# Shaping a minibinder for a Mov34/MPN/PAD-1 family protein

The target is a Mov34/MPN/PAD-1 family protein from Myxococcia. Its site combines helices and loops, with both hydrophobic and charged side chains.

Target sequence: MSKHPTITPEALALLYAHARRDYPKECCGIVFGPKDSDLATRAQACRNIQDELHAEDPAQFPRDARTAYNFDAGDIFKLQKSLRGDEPAKIIYHSHANVGAYFSDTDQAAARMGDEPAYPVEYLVIDAQAHGVEGAVQFAWDAEAKSYVEVKRYG

The starting binder, 94 residues long: QRRRFSKKELKKKAQRLFRRIERLFKRFKKKNKNDDDDDDDSPTYADLGDIIEKMKRVLKNMDTMNERQLYREVNVAEKLFRNFFAFFIFRRLR

In silico complex, binder last:
């Protein structure tokens, strides 16, 4: 019995298409799935607002969308609202350009609120390269480590 | 020429915002039944409650949060609060 959501092939294909479309900028989005299932089935591509944040406040946001991502407030609202419904958010995804599908210190910081997870979701990092997507890695909260650790790989 | 907000300034902003959101929630928690119900696309008291609970977690964890995440959480909550405030005031004027 799997204790982690599994992204369906159909949803994963949409995530990979999004990553290719936005390359060499990071893409981001959310995958939802039925409350009573281990499946993450419905992809929602989101706008990465990092370039806007960087332009507005480069001291606070020194990175642009090539190496960072952020969600619009409306998309965070949809994520939170979904947690009360029958198709909750299960995965937050983003892509890395040319550096592989690892969960960086910056990714860890964005996923945490102090010593607890910021959202009750898992994270997918997509490895986007100039020639295409090389795969993706899924990370989940480890309460003992107080950090996200790898739990699944996708081809 | 933007300057970085200090963490101390962000904490104070978070506390002020929370008090304002909480006051709005208390003022509008009673059910006012006009003929129209709020639909799926309209803000609800449950949505405002979600923002309150998020802000409680932020206040609890502020001391150990990354400055950038605190900045984002406060700004997101502020944007959502402004939307709810405008919506609820507009409905009452109708």
């Amino acid at each position: 019995m799997s204790k982690h959501p599994t992204i369906t092939p159909e949803a994963l294909a949409l995530l990979y298409a999004h990553a290719r479309r936005d390359y060499p900028k990071e893409c981001c989005g959310i995958v939802f799935g039925p409350k009573d299932s281990d499946l993450a089935t419905r992809a929602q591509a989101c706008r990465n607002i990092q370039d806007e944040l960087h332009a507005e406040d480069p001291a606070q946001f020194p990175r642009d969308a090539r190496t960072a991502y952020n969600f619009d407030a409306g998309d965070i609202f949809k994520l939170q609202k979904s947690l009360r419904g029958d198709e909750p958010a299960k995965i937050i995804y983003h892509s890395h350009a040319n550096v592989g599908a690892y969960f960086s210190d910056t990714d860890q910081a964005a996923a945490r609120m102090g010593d607890e997870p910021a959202y009750p979701v898992e994270y997918l990092v997509i490895d986007a390269q100039a020639h295409g997507v090389e795969g993706a890695v899924q990370f989940a909260w480890d309460a003992e480590a107080k950090s996200y650790v790898e739990v699944k790989r996708y081809g | 020429q933007r300057r970085r907000f200090s963490k101390k300034e962000l904490k104070k902003k978070a506390q002020r915002l929370f008090r304002r959101i909480e006051r709005l929630f208390k003022r509008f928690k009673k059910k006012n039944k006009n003929d129209d119900d709020d639909d799926d696309d309209s803000p609800t008291y449950a949505d405002l409650g979600d923002i309150i609970e998020k802000m409680k977690r932020v206040l609890k964890n502020m001391d150990t949060m990354n400055e950038r995440q605190l900045y984002r959480e406060v700004n997101v909550a502020e944007k959502l609060f402004r939307n709810f405030f405008a919506f609820f005031i507009f409905r009452r004027l109708r």

All structures and outcomes here come from computational prediction of the interface, not from measurement. Each candidate modifies the incumbent, the best design so far.

## The target loop around M113

Q: How is binding affected by the binder changes R57D and M65F?

A: Negatively, by a large predicted margin. In the incumbent, R57 on helix 2 forms a salt bridge with target E116 and hydrogen bonds to the backbone of P117 and A118. Both it and the binder's loop residue M65 lie against target M113. Aspartate could repel E116, and phenylalanine may crowd M113, but the candidate has no reliable pose to confirm either idea.

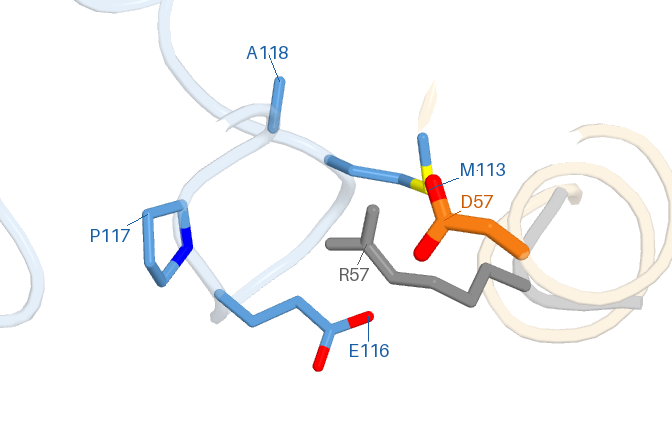
R57D overlaid on the incumbent's pose, with the old side chain gray, the new one orange, and target M113, E116, P117 and A118 blue. Dashes in these pictures mark polar contacts in a single prediction; only those that persist from model to model count as bonds in the text.

Q: If the incumbent acquires M65I and E73D, which direction would binding move?

A: Steeply downward, the prediction says. Binder I65 gives up target M113 and only grazes G114. On helix 3, D73 keeps the M113 contact and adds a hydrogen bond to the G114 backbone. The pose shifts, and despite some new contacts, binder R57 loses its bond to target A118. The shorter side chains may fit this loop less well.

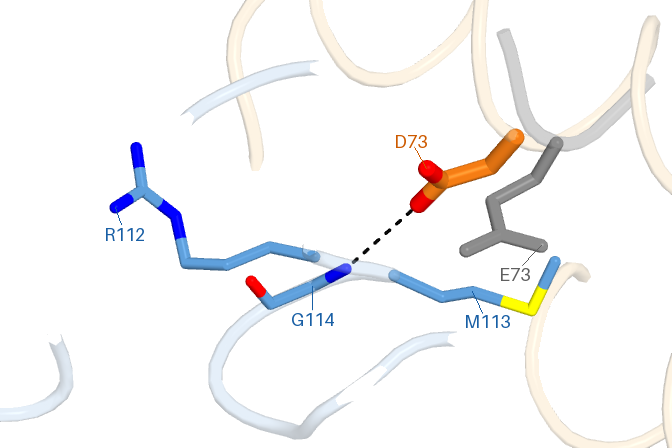
E73D near target R112, M113 and G114, with the old binder laid onto the new pose.

## The target's F77 helix and the neighboring loops

Q: What are N61S, M65S, Q69E and L80H likely to do to binding?

A: Diminish it greatly, as modelled, leaving no dependable pose. The incumbent's N61 and M65 touch target M113, with N61 also hydrogen bonding to E116. On helix 3, Q69 bonds to the backbone of target R112, and L80 rests on target F77. Two small serines and a more polar histidine plausibly leave both hydrophobic patches poorly covered.

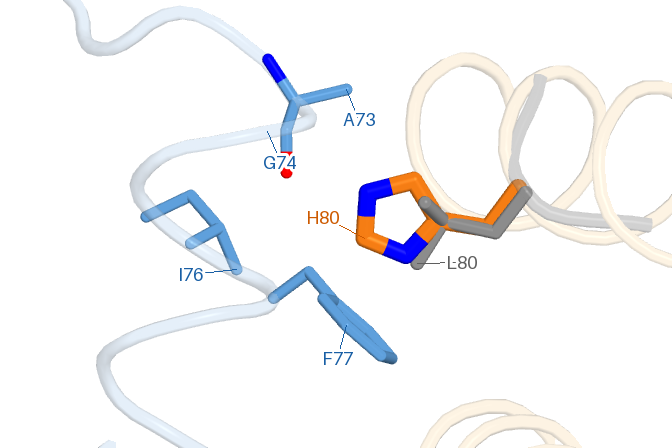
L80H superimposed on the incumbent's pose, beside target A73, I76 and F77.

Q: Would a candidate with D47M, D50Y, R68Q and E73A bind better or worse than the incumbent?

A: Far worse, by prediction, and its placement is uncertain. On helix 2, the incumbent's D47 forms salt bridges with target K81 and R84, and D50 also pairs with R84. Neutral replacements cannot keep those bridges. The changes also put at risk binder R68's contacts with target Q60 and F61, and binder E73's with M113.

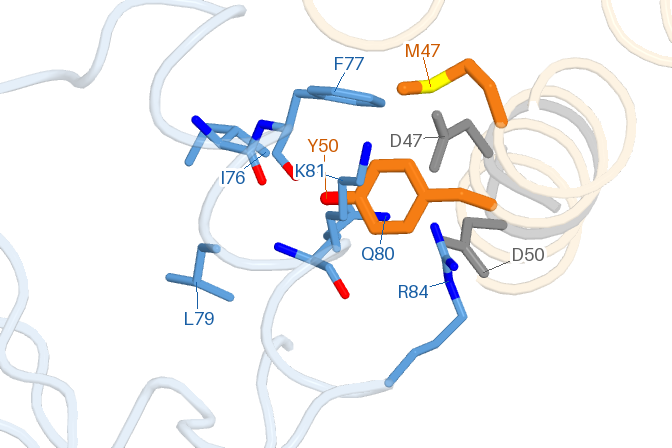
D47M and D50Y on the incumbent's pose, near target F77, K81 and R84.

Q: Could you check whether N61K with E73F gives the target a stronger partner?

A: No, a much weaker one is predicted, with no trustworthy pose. Binder N61 and E73 both adjoin target M113, and N61 hydrogen bonds to E116. Lysine might seem a good match for that glutamate, but its length, or the bulk of phenylalanine, may be hard to accommodate.

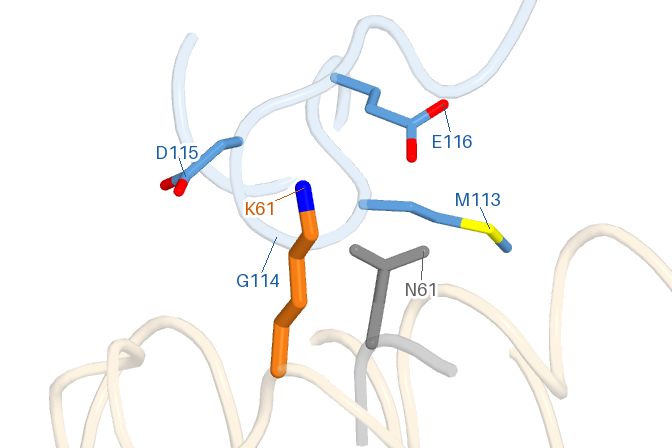
N61K beside target M113, G114, D115 and E116.

Q: Is the candidate with E67D and Y71T better, worse, or the same for binding?

A: About the same in the model, so neither change is kept. Position 67 on binder helix 3 only brushes target Q60 with either acid. Binder Y71 leans on target Q60 and F61, while threonine loses F61 but adds a hydrogen bond to Q60. Gains and losses, here and elsewhere, appear to balance.

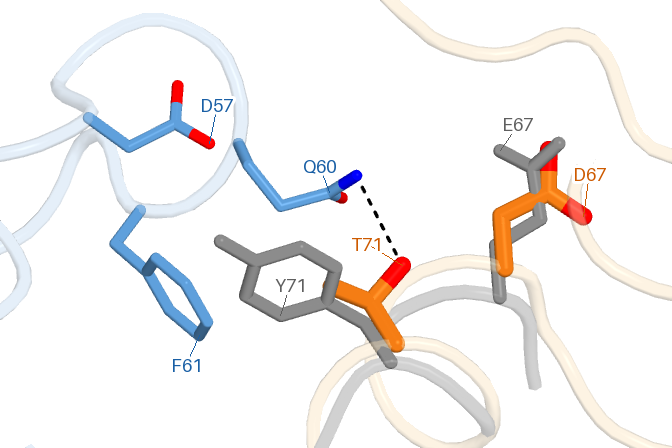
Y71T and E67D near target D57, Q60 and F61.

Q: How is binding affected by F5M, D47E, K79L and L80P?

A: Very negatively, according to the prediction, which finds no secure pose. The incumbent's loop residue F5 hardly reaches the target, whereas K79 and L80 sit against target A73 and F77. Proline probably distorts helix 3 there. Glutamate preserves the charge of binder D47, though its extra length could misalign the salt bridges.

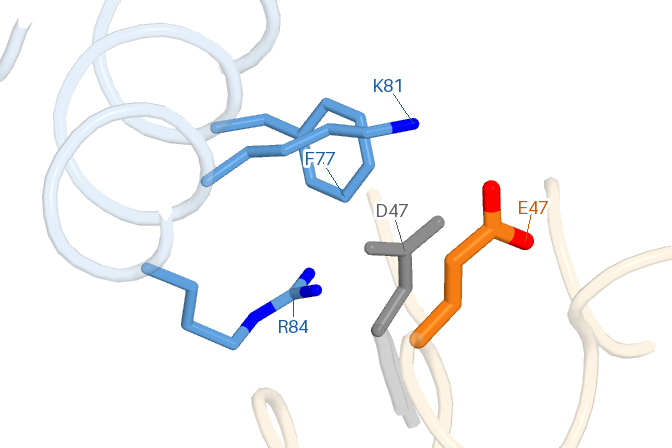
D47E overlaid on the incumbent's pose, with target F77, K81 and R84.

Q: Suppose the incumbent acquires R2H, D47Y, D50Q and Q69W. Which way would binding move?

A: Sharply downward, as computed, with the pose unresolved. The binder again loses the acids that pair with target K81 and R84, which suggests that charge matching matters here. However, the changes also replace R2 and Q69, which hydrogen bond to the target backbone at E56 and R112 respectively.

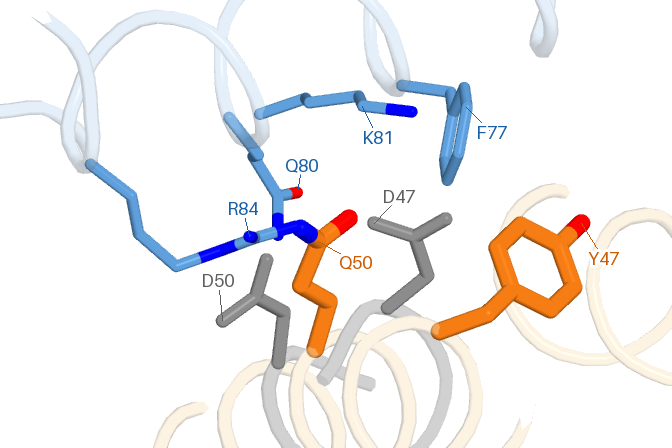
D47Y and D50Q placed on the incumbent's pose, near target F77, Q80, K81 and R84.

Q: What are R2K, D50L, V58A and E73M likely to do to binding?

A: Diminish it severely in the model, which cannot place this candidate with confidence. Leucine cannot reproduce binder D50's salt bridge to target R84, and alanine offers M113 less surface than V58 on helix 2 does. Binder E73, another neighbor of M113, loses its charge, while R2K keeps a positive charge. No single cause stands out.

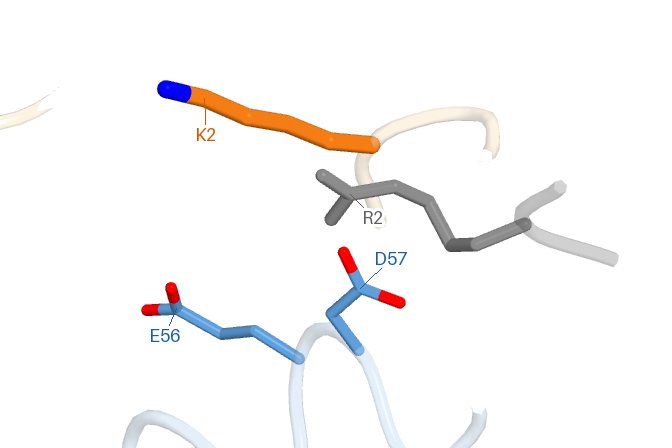
R2K laid onto the incumbent's pose, beside target E56 and D57.

## Binder helix 3 and the N-terminal loop

Q: Would a candidate with R4K, N75S, V76Q and N83L bind better or worse than the incumbent?

A: Better, by prediction, and it replaces the starting design as incumbent with all four changes. Binder V76 touches target A73 and I76. Glutamine keeps the I76 contact and reaches target Y119 with a hydrogen bond. Binder K4 only skims target A59, where R4 sits more closely, and positions 75 and 83 make no consistent contact before or after. Elsewhere, binder Q69 engages target A109. The Y119 bond is a plausible contributor, though V76Q is not tested alone.

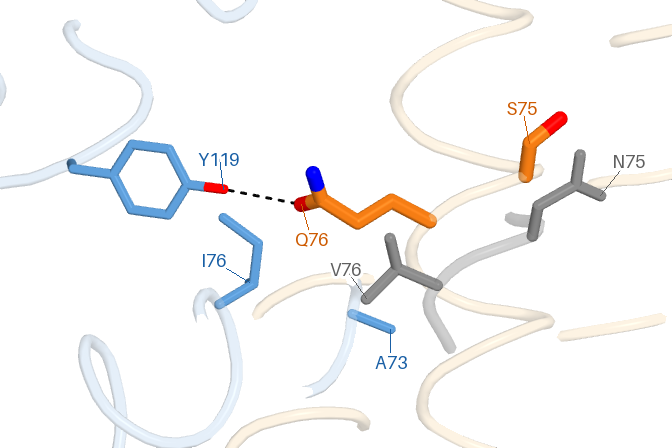
V76Q and N75S with target A73, I76 and Y119.

Q: Do Q69T and R72A give the target a stronger partner than the incumbent?

A: No, a weaker one, as modelled. Binder T69 retains the hydrogen bond to the backbone of target A109 but loses the packing there. Binder R72 lies against target A110 and bonds to its backbone, whereas alanine makes no lasting contact. New contacts elsewhere apparently fail to compensate for the shorter side chains.

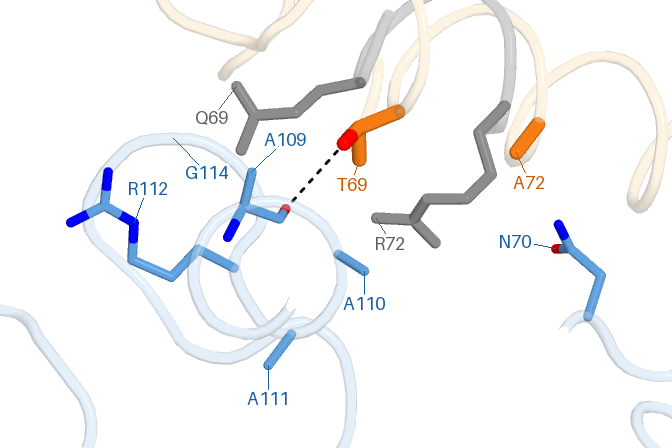
Q69T and R72A near target N70, A109, A110 and R112.

Q: Is the candidate with R3N, R68K, Q69D and F84W better, worse, or the same for binding?

A: Much the same, the prediction says, so the incumbent stays. Binder R3 and R68 have only glancing contacts to lose. Binder D69 gives up the bond to target A109, while W84, like F84, presents an aromatic face to target F77. Binder L83 also settles against F77, perhaps offsetting the losses.

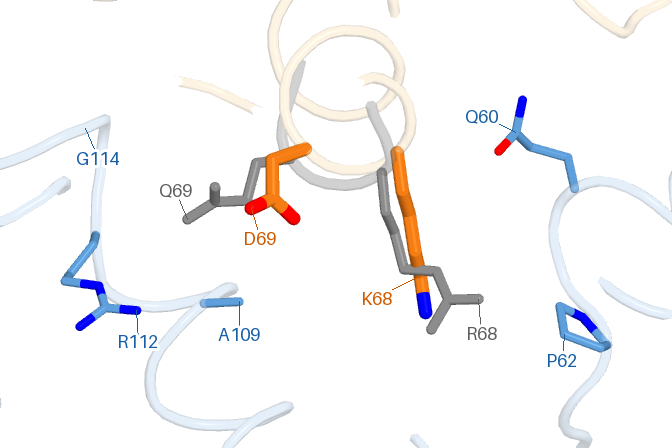
Q69D and R68K with target Q60, P62, A109 and R112.

Q: How is binding affected by R72A together with F84Q?

A: Negatively, and the computed drop is large. Alanine again removes binder R72's hold on target A110, and polar Q84 scarcely meets target F77. The fall is steeper than for R72A with Q69T, which hints that hydrophobic contact at binder position 84 matters.

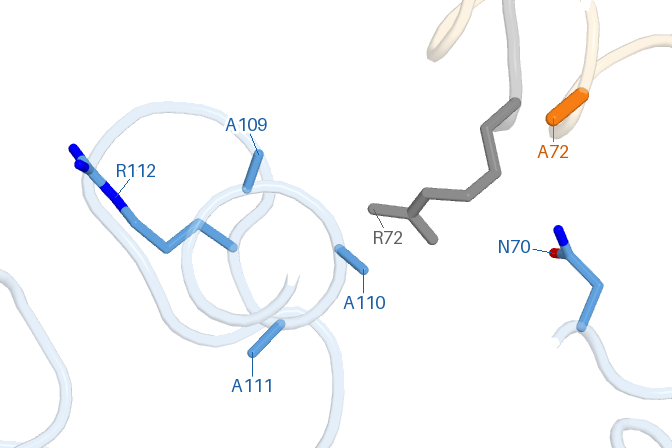
R72A beside target N70, A109, A110 and R112.

Q: If the incumbent takes on R2K and E73K, which direction would binding move?

A: Upward, by prediction, and both changes carry forward. Binder position 2 stays peripheral. K73 keeps the contact with target M113 and adds hydrogen bonds to the backbone of A110 and R112. Lysine can donate to backbone carbonyls, as a charged glutamate cannot, which may explain the gain, although the two changes are not separated. Binder K54 also gains hydrogen bonds to target Q80 and Y119.

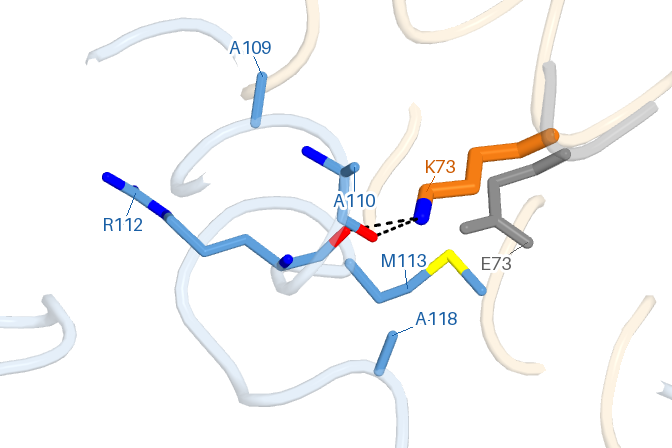
E73K among target A109, A110, R112, M113 and A118.

Q: What are Q1N and L80N likely to do to binding?

A: Diminish it greatly, as predicted, and no convincing pose emerges. Binder Q1 has no regular target contact, but L80 nestles among target A73, I76 and F77. Placing a polar asparagine in that hydrophobic patch is the likelier cause.

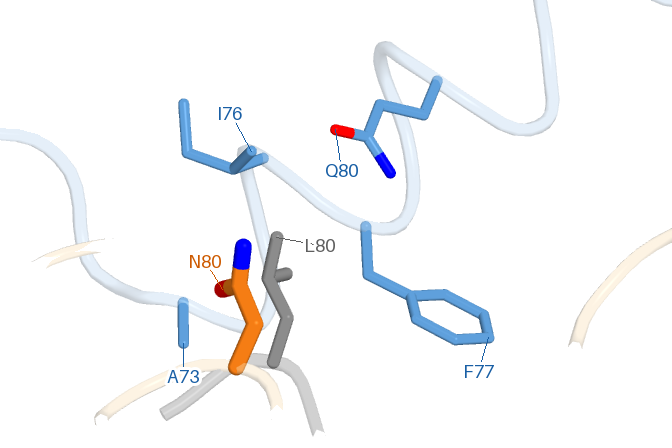
L80N overlaid on the incumbent's pose, near target A73, I76, F77 and Q80.

## The whole interface

The best design carries R2K, R4K, E73K, N75S, V76Q and N83L. It is predicted to bind far better than the start, and its interface is modelled with confidence.

Final sequence: QKRKFSKKELKKKAQRLFRRIERLFKRFKKKNKNDDDDDDDSPTYADLGDIIEKMKRVLKNMDTMNERQLYRKVSQAEKLFRLFFAFFIFRRLR

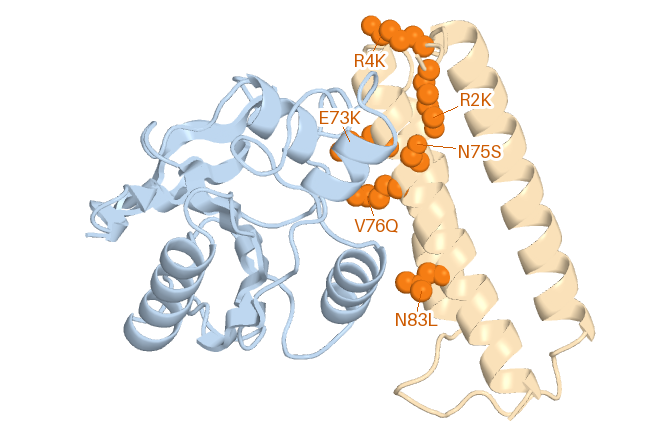
The final complex, with the target pale blue, the binder pale orange, and side chains that differ from the start as orange spheres.

Because every candidate combines changes, the preferences at individual positions are inferences. Along the target's F77 helix, the predictions favor aspartates at binder positions 47 and 50, facing target K81 and R84. They also favor leucines at binder 80 and 83 over the hydrophobic patch around F77, and an aromatic residue at 84.

Around target M113, they favor keeping binder V58 and M65 for packing, R57 and N61 to engage target E116, and lysine at 73 to reach the target backbone. Binder K54 and Q76 supply hydrogen bonds to target Y119. Binder R72, which finally sits by target Q60 and F61, also seems worth keeping, while positions 67, 68, 69 and 71 appear more tolerant.

The predictions argue against neutralizing the binder's acid pair, pointing an acid at target E116, trimming the side chains around target M113, or putting a polar residue or proline at binder position 80.